# Tuning an antibody Fv against acyl carrier protein

The target was an acyl carrier protein, a member of the family of small, acidic proteins that ferry growing acyl chains between enzymes. The site was a largely helical surface with adjoining loops, where nonpolar side chains lay among polar and acidic ones.

Target sequence: MTTALEQVFADALGIDVGSISDQLAYNSIPQWDSVAHMGLIAQLEDCYGVLLDTDDIIDMSSVAKAREILAKYGVAL

Starting Fv: VH: QVQLQQSGPRLVRPSQTLSLTCAISGDSISSRLKIWSWIRQSPSRGLEWLGRTLYLFRWDNEYAVSVKSRITVNPDTSRNQFTLQLNSVTPEDTALYYCARTSKSLGPYAFDYWGQGTLVTVSS VL: QSALTQPASVSGSPGQSITISCTGTSSDVGGLNGATWYQQHPDKAPKVLLYYVTKRPSGVSSRFSGSKSGNTASLTISGLQAEDQADYHCSSYASGLGWVFGGGTKLTVL

In silico complex, binder last:
């Protein structure tokens, strides 16, 4: 089944799903650091069956950007 | 086929700088989704992560709080290696030093390849 | 001290099962990244046994298994063999601190 994007972020970053908003950004909280970003990418690729290229990994600086990028890969959110 | 080959001195005097090099073969220091770390091991402290470098948005370094004021980890893309520089060493810095990698293979949190280790003694 | 708590030593006889605990916090072991377990024989670098609490790399025996309850991860070795005599380390990733390790557990096979 499709896991809501917010829950994927919450699980990957180790934070409450209620704190996930489109404005949540890389390095805006201590839980979303460079190492966590790598873990988040791995979780997103696994959950949605995609392989993100380098530019998209670099551009995924917020939850809002994650929605845009995943849509490019055909992920329905 | 990934190999991490360490080099550097084994004896360093107190107050001097400890410098070690980790040369990489079968992989690239600038590969995405790879994190390059220095870890040391001593009988009194066990395994202790010291710092890392990675190329994600840019070269990005982070260091353990315990050594943050004295440590630098530098990538060298031209030689496909990375270095440890630990300033102002004391006998408490005597340890077996390892370089190590994480990758997508076992996720970013598990060190899947380690160098051979360099025992560094800090003594007069 | 070590950021994660492990027993200093455990022992067992060939054929028995033993369990090694690793206790951290909700910010490390208790989180999604969980725990990583390493085996280290004398004069060798650590080798990954388990990652993400339960996953085994290719080539690691199914005698090694892992679990987690709350903030405590456990490594279980079943069918204990002489070759299992080694040091066992747990680690996790903690926001703001980086990687944290347990103090290590020396396993003796009698």
């Amino acid at each position: 089944m499709t896991t809501a994007l917010e829950q994927v972020f919450a699980d990957a970053l180790g934070i409450d799903v209620g704190s996930i908003s489109d404005q949540l950004a890389y390095n805006s909280i201590p839980q979303w650091d460079s190492v966590a970003h790598m873990g988040l990418i791995a979780q997103l690729e696994d959950c949605y069956g995609v392989l993100l290229d380098t530019d998209d990994i670099i551009d995924m600086s917020s939850v809002a950007k994650a929605r845009e990028i995943l849509a490019k890969y055909g992920v329905a959110l | 086929q990934v190999q991490l080959q360490q080099s550097g001195p084994r004896l360093v005097r107190p107050s001097q700088t400890l410098s070690l090099t980790c040369a990489i073969s079968g992989d690239s220091i600038s590969s995405r989704l790879k994190i390059w770390s220095w870890i040391r091991q001593s009988p009194s402290r066990g395994l202790e992560w010291l710092g890392r470098t990675l190329y994600l948005f840019r070269w990005d370094n982070e260091y353990a709080v315990s050594v943050k004021s004295r440590i630098t980890v530098n990538p060298d893309t031209s030689r496909n290696q990375f270095t440890l520089q630990l300033n102002s060493v004391t006998p408490e810095d005597t340890a077996l030093y390892y370089c190590a990698r994480t990758s997508k293979s076992l996720g970013p949190y598990a060190f899947d390849y380690w160098g051979q280790g360099t025992l560094v003694t800090v003594s007069s | 001290q070590s950021a994660l708590t492990q027993p200093a030593s455990v022992s067992g006889s060939p054929g028995q099962s033993i369990t090694i605990s690793c206790t951290g916090t909700s910010s490390d072991v208790g989180g999604l990244n969980g725990a990583t377990w390493y085996q280290q024989h004398p004069d060798k670098a650590p080798k990954v046994l388990l990652y993400y609490v339960t996953k085994r790399p290719s080539g690691v025996s199914s005698r090694f298994s892992g679990s987690k309850s709350g903030n405590t991860a456990s490594l279980t070795i079943s069918g204990l063999q002489a070759e299992d005599q080694a040091d066992y380390h747990c680690s996790s990733y903690a926001s703001g601190l980086g990687w944290v390790f347990g103090g290590g557990t020396k396993l003796t096979v009698l």

All structures and binding outcomes here were computed, and none was measured. HC and LC mark the binder's heavy and light chain residues, numbered sequentially along each chain rather than by an antibody scheme. Each trial made a substitution in the best design so far, called the template, and was compared with it.

## Around target D33, V35 and M38

Trial 1 made LC Y93F in CDR-L3, where the tyrosine hydrogen-bonded to target D33 and rested against V35. The LC Y93F form was predicted to perform on a par with the template, which stayed in place. Phenylalanine kept the V35 contact without the hydrogen bond, suggesting that the hydroxyl added little.

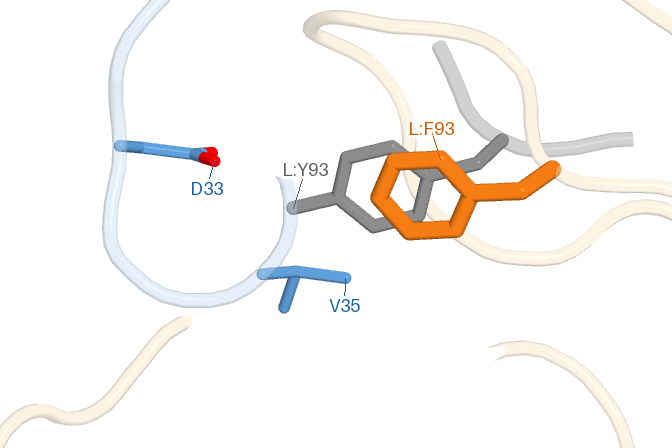
LC Y93F beside target D33 and V35, with the old side chain gray, the new one orange and target residues blue. Each close-up shows one of several predicted models, with close polar atoms joined by dashes; the text goes by what most predictions agree on, which may be fewer bonds.

Trial 2, HC Y109E, replaced a CDR-H3 tyrosine that also leaned on target V35. Following this substitution, the target was expected to be bound worse than by the template. Glutamate found no lasting contact, and a new one between LC L32 and target G14 did not compensate. A carboxylate was probably a poor replacement for a ring covering a valine.

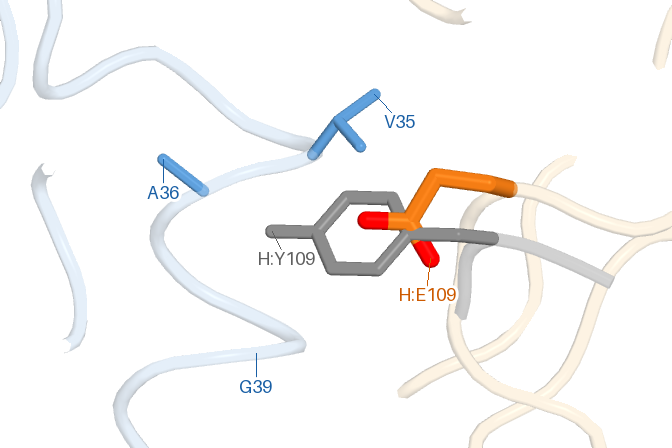
HC Y109E with target V35, A36 and G39.

Trial 3 was HC K34W, at a CDR-H1 lysine that only grazed target M38. With tryptophan present, the binder's hold was predicted to loosen. The new ring made no consistent contact with the target, so the cause was unclear, although its bulk may have disturbed the loop.

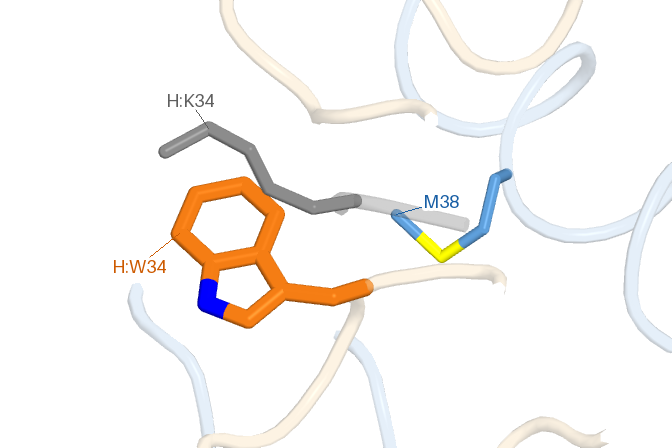
HC K34W near target M38.

Trial 4 introduced HC P108E in CDR-H3, where proline lay against target M38 and G39. Basically, this pushed predicted binding downward. Glutamate still reached M38 but lost G39. A glycine leaves a shallow spot on a helix, which likely suited a compact, rigid proline better than a flexible, charged side chain.

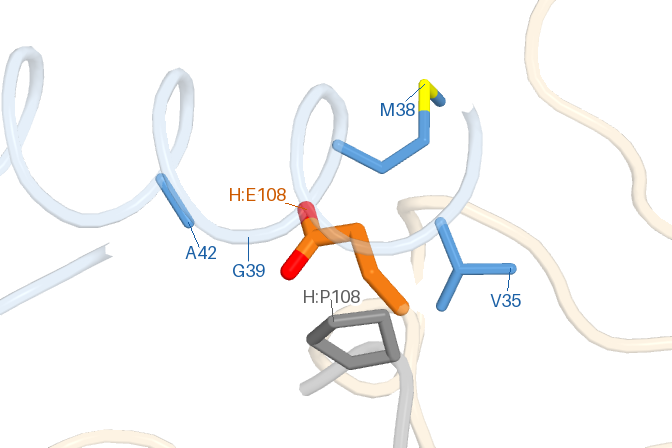
HC P108E with target V35, M38, G39 and A42.

Trial 5, HC I35Y, changed a CDR-H1 isoleucine in contact with target V35. In the model, this variant looked like a worse binder than the template. Yet tyrosine touched target S34, V35 and M38 and hydrogen-bonded to the S34 backbone, while HC L33 gained target T54 and HC K104 gained M38. The added contacts did not explain the result; perhaps the larger ring crowded the center of the interface.

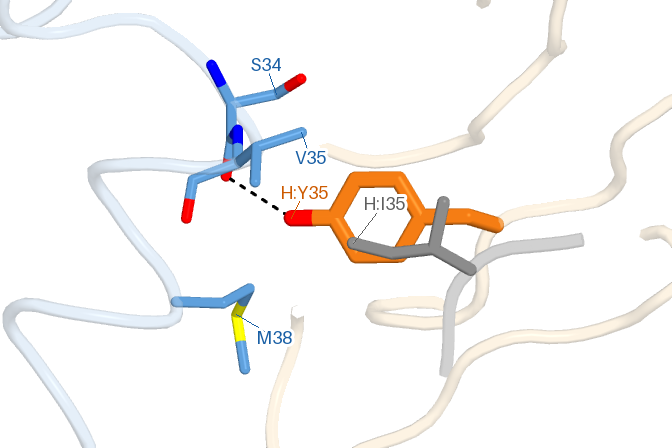
HC I35Y with target S34, V35 and M38.

Trial 6 returned to the tyrosine touching target D33 and V35, with LC Y93T. This form was computed to perform worse against the target than the template. No reliable bound arrangement emerged, but the comparison with phenylalanine suggested that threonine was too small to stand in for the ring.

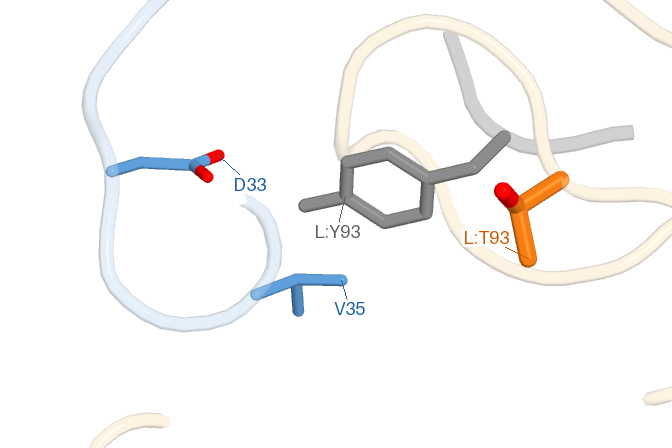
LC Y93T with target D33 and V35.

Trial 7 tried HC K34S at the lysine that skimmed target M38. After this change, the target was expected to be bound about as well as by the template. Serine had no persistent target contact. The lysine thus seemed dispensable, and tryptophan's penalty more likely came from size than from lost charge.

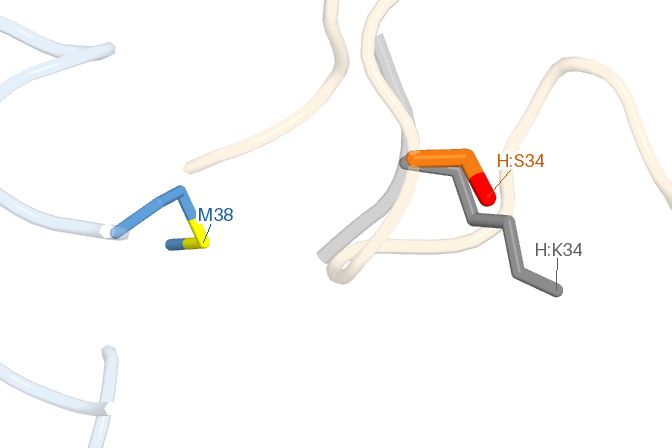
HC K34S near target M38.

Trial 8, LC Y93K, again replaced the tyrosine contacting target D33 and V35. With lysine there, the modelled hold loosened greatly. The complex could not be placed with confidence, so there was no evidence of a salt bridge to D33. Together, the substitutions here pointed to a need for an aromatic ring against V35, where a charge would be costly to bury.

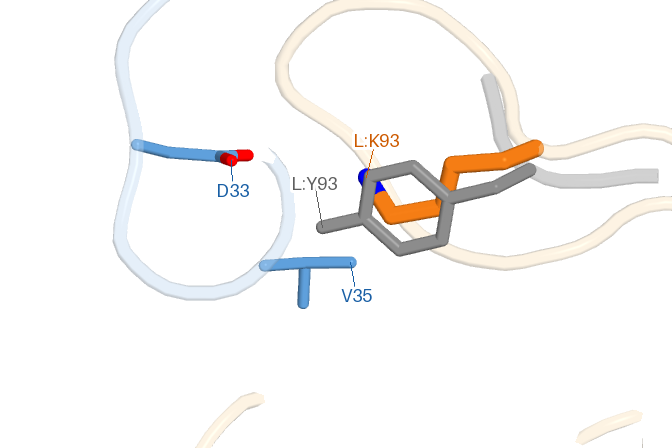
LC Y93K with target D33 and V35.

## CDR-H1 at the edge of the site

Trial 9, still on the starting design, made HC R32A at an arginine lying against target T54. In effect, it moved predicted binding nowhere. Alanine only brushed target T54 and I58, implying that the arginine contributed little in this arrangement.

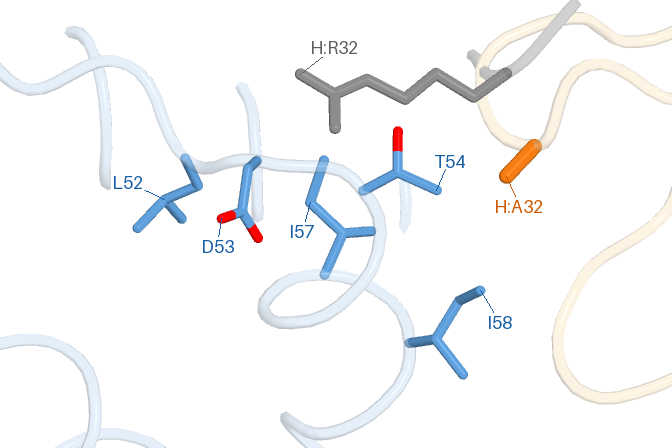
HC R32A with target L52, D53, T54, I57 and I58.

Trial 10 changed the neighboring serine, which had no regular target contact, through HC S31G. The variant looked like a far better binder in the prediction and became the template. Glycine made no steady contact either, but the binder shifted on the target. HC R32 left target T54 to form a salt bridge with E45, HC L33 gained target I41, and HC L54 gained target M38. Glycine allows backbone angles that other residues disfavor, which may have let the loop seat its neighbors better.

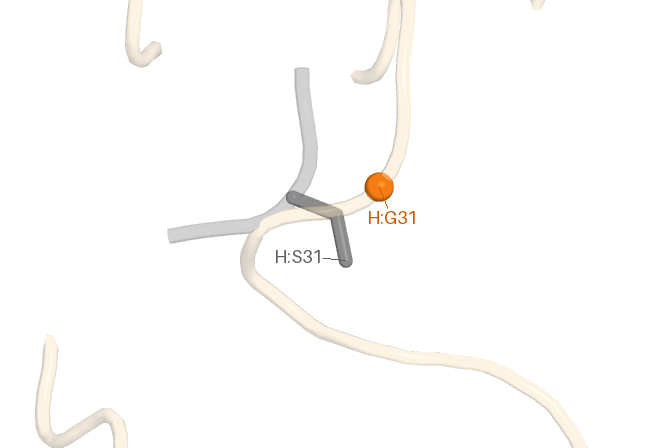
HC S31G, with no target residue near enough to be drawn.

## CDR-L1 and CDR-L2

Trial 11 was LC G34F, at a CDR-L1 glycine with no settled target contact. This form was predicted to perform better than the template and was carried forward. The ring only lightly met target D11, A12, L13 and G14. Elsewhere, HC P108 gained target V35, LC Y52 hydrogen-bonded to target Q43, and LC S95 came against target P30. The benefit may therefore have been indirect, through the seating of nearby loops.

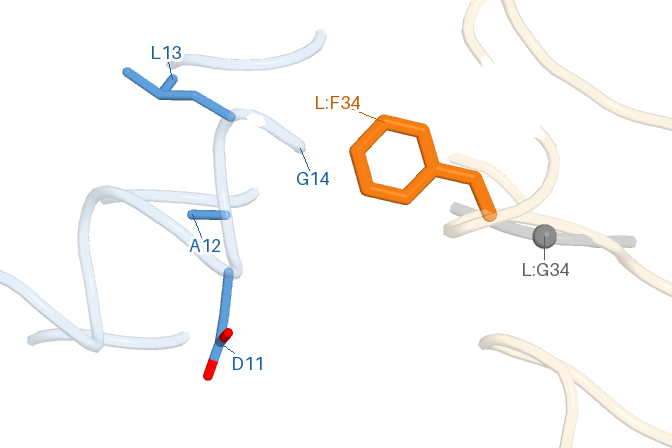
LC G34F with target D11, A12, L13 and G14.

Trial 12, LC Y52I, replaced the CDR-L2 tyrosine bonded to target Q43. Following it, the target was expected to be bound worse than by the template. Isoleucine held no contact with the target. HC P108 also lost target V35, and LC S95 lost a hydrogen bond to the target P30 backbone while picking up Q31. The tyrosine plausibly supported the surrounding fit in addition to reaching Q43.

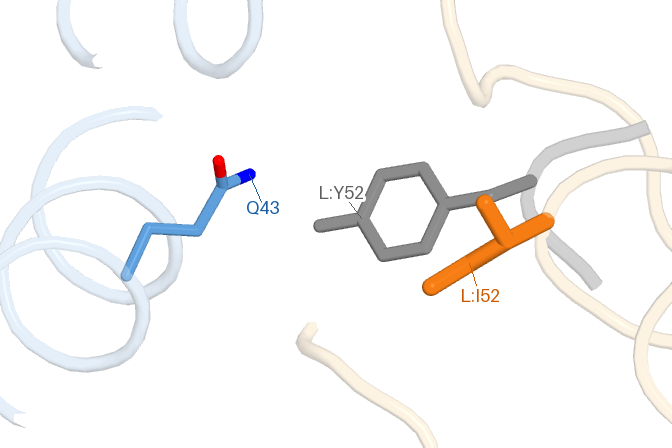
LC Y52I near target Q43.

## CDR-H2 near target I58

Trial 13 made HC F57G, where phenylalanine sat against target I58. With glycine present, the binder's hold was predicted to tighten, and this variant became the template. Glycine scarcely reached I58, but HC L56 now packed against it, and HC R32 gained target L51. Removing the ring may have given the adjacent leucine room, or glycine may have eased the loop's turn.

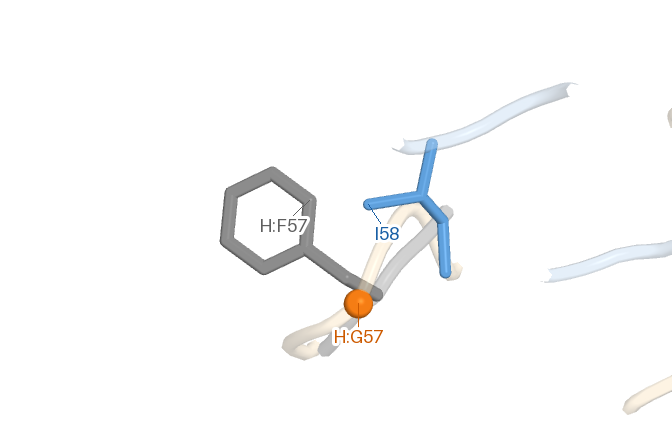
HC F57G near target I58.

## CDR-L3 and CDR-L1

Trial 14 was LC S95T, at a CDR-L3 serine that touched target P30 and hydrogen-bonded to its backbone and to D33. Basically, computed binding went neither up nor down. Threonine kept the P30 packing but neither hydrogen bond, so those bonds apparently counted for little, as is common where water can replace them.

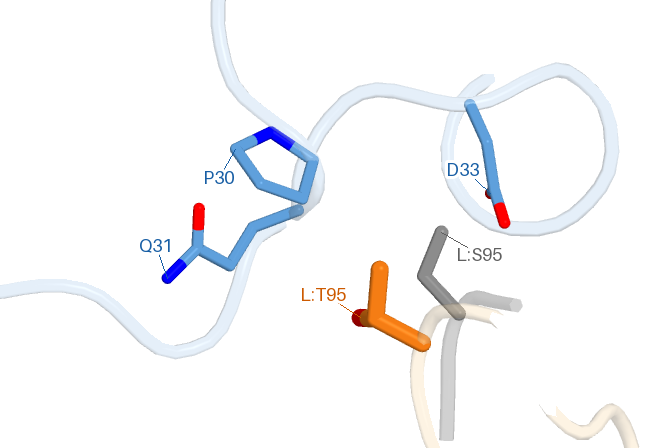
LC S95T with target P30, Q31 and D33.

Trial 15, LC V29L, altered a CDR-L1 valine that did not consistently touch the target. The modelled variant looked like neither a better nor a worse binder than the template. Leucine also stayed clear of the target, and the loop presumably absorbed this conservative change.

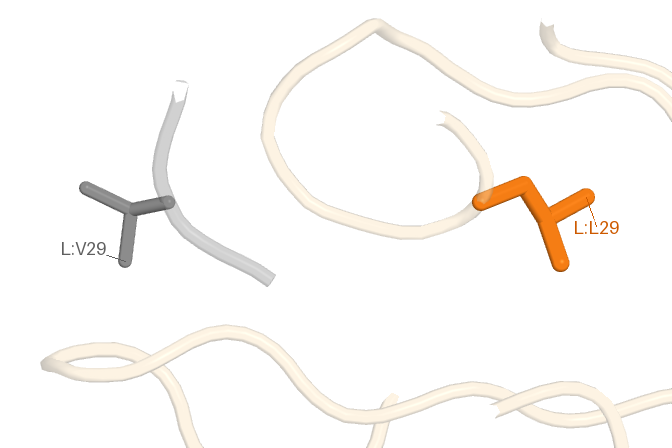
LC V29L, with the old binder overlaid on the new pose and no target residue close enough to show.

Trial 16 made LC F34D at the ring that skirted target D11 through G14. This form was predicted to perform on a par with the template, which was retained. Aspartate made no stable contact, and the hydrogen bonds from LC Y52 to target Q43 and from LC S95 to target P30 and D33 disappeared. The earlier gain over glycine therefore seemed to require neither the ring nor those bonds. Simply having a side chain may have steadied the backbone.

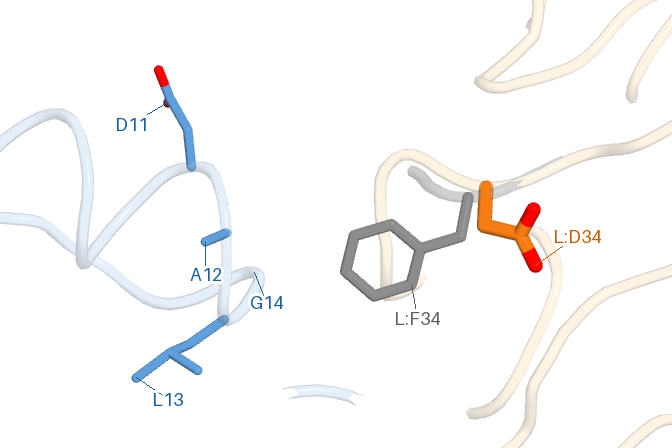
LC F34D with target D11, A12, L13 and G14.

## The interface as a whole

The best design combined HC S31G/F57G with LC G34F. It was predicted to bind far better than the start, and its interface was modelled with confidence.

Final Fv: VH: QVQLQQSGPRLVRPSQTLSLTCAISGDSISGRLKIWSWIRQSPSRGLEWLGRTLYLGRWDNEYAVSVKSRITVNPDTSRNQFTLQLNSVTPEDTALYYCARTSKSLGPYAFDYWGQGTLVTVSS VL: QSALTQPASVSGSPGQSITISCTGTSSDVGGLNFATWYQQHPDKAPKVLLYYVTKRPSGVSSRFSGSKSGNTASLTISGLQAEDQADYHCSSYASGLGWVFGGGTKLTVL

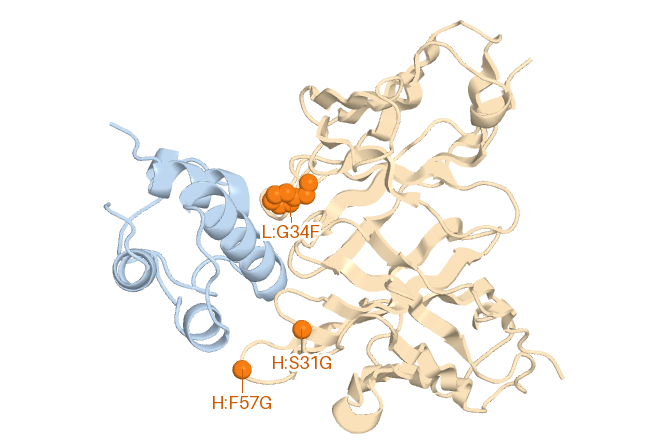
The final complex, with the target pale blue, the binder pale orange and side chains that differ from the start as orange spheres.

The predictions favored a close-fitting nonpolar cover over target V35, M38 and G39. That meant aromatic rings at LC 93 and HC 109, proline at HC 108, and isoleucine rather than tyrosine at HC 35. LC W99 and HC L33, L54 and L56 extended the packing, though none was varied.

Around this core, HC R32 and K104 offered positive charges to target E45, and HC R52 and D60 hydrogen-bonded to target S34, but no trial isolated those bonds. Tyrosine was preferred to isoleucine at LC 52, while the light chain's hydrogen bonds to target P30, D33 and Q43 appeared expendable. Glycine was favored at HC 31 and 57, and either phenylalanine or aspartate served at LC 34, probably through effects on loop shape.

What the predictions disfavored was charge at LC 93, HC 108 or HC 109, a small side chain at LC 93, and bulky rings at HC 34 or 35, even where a ring added contacts.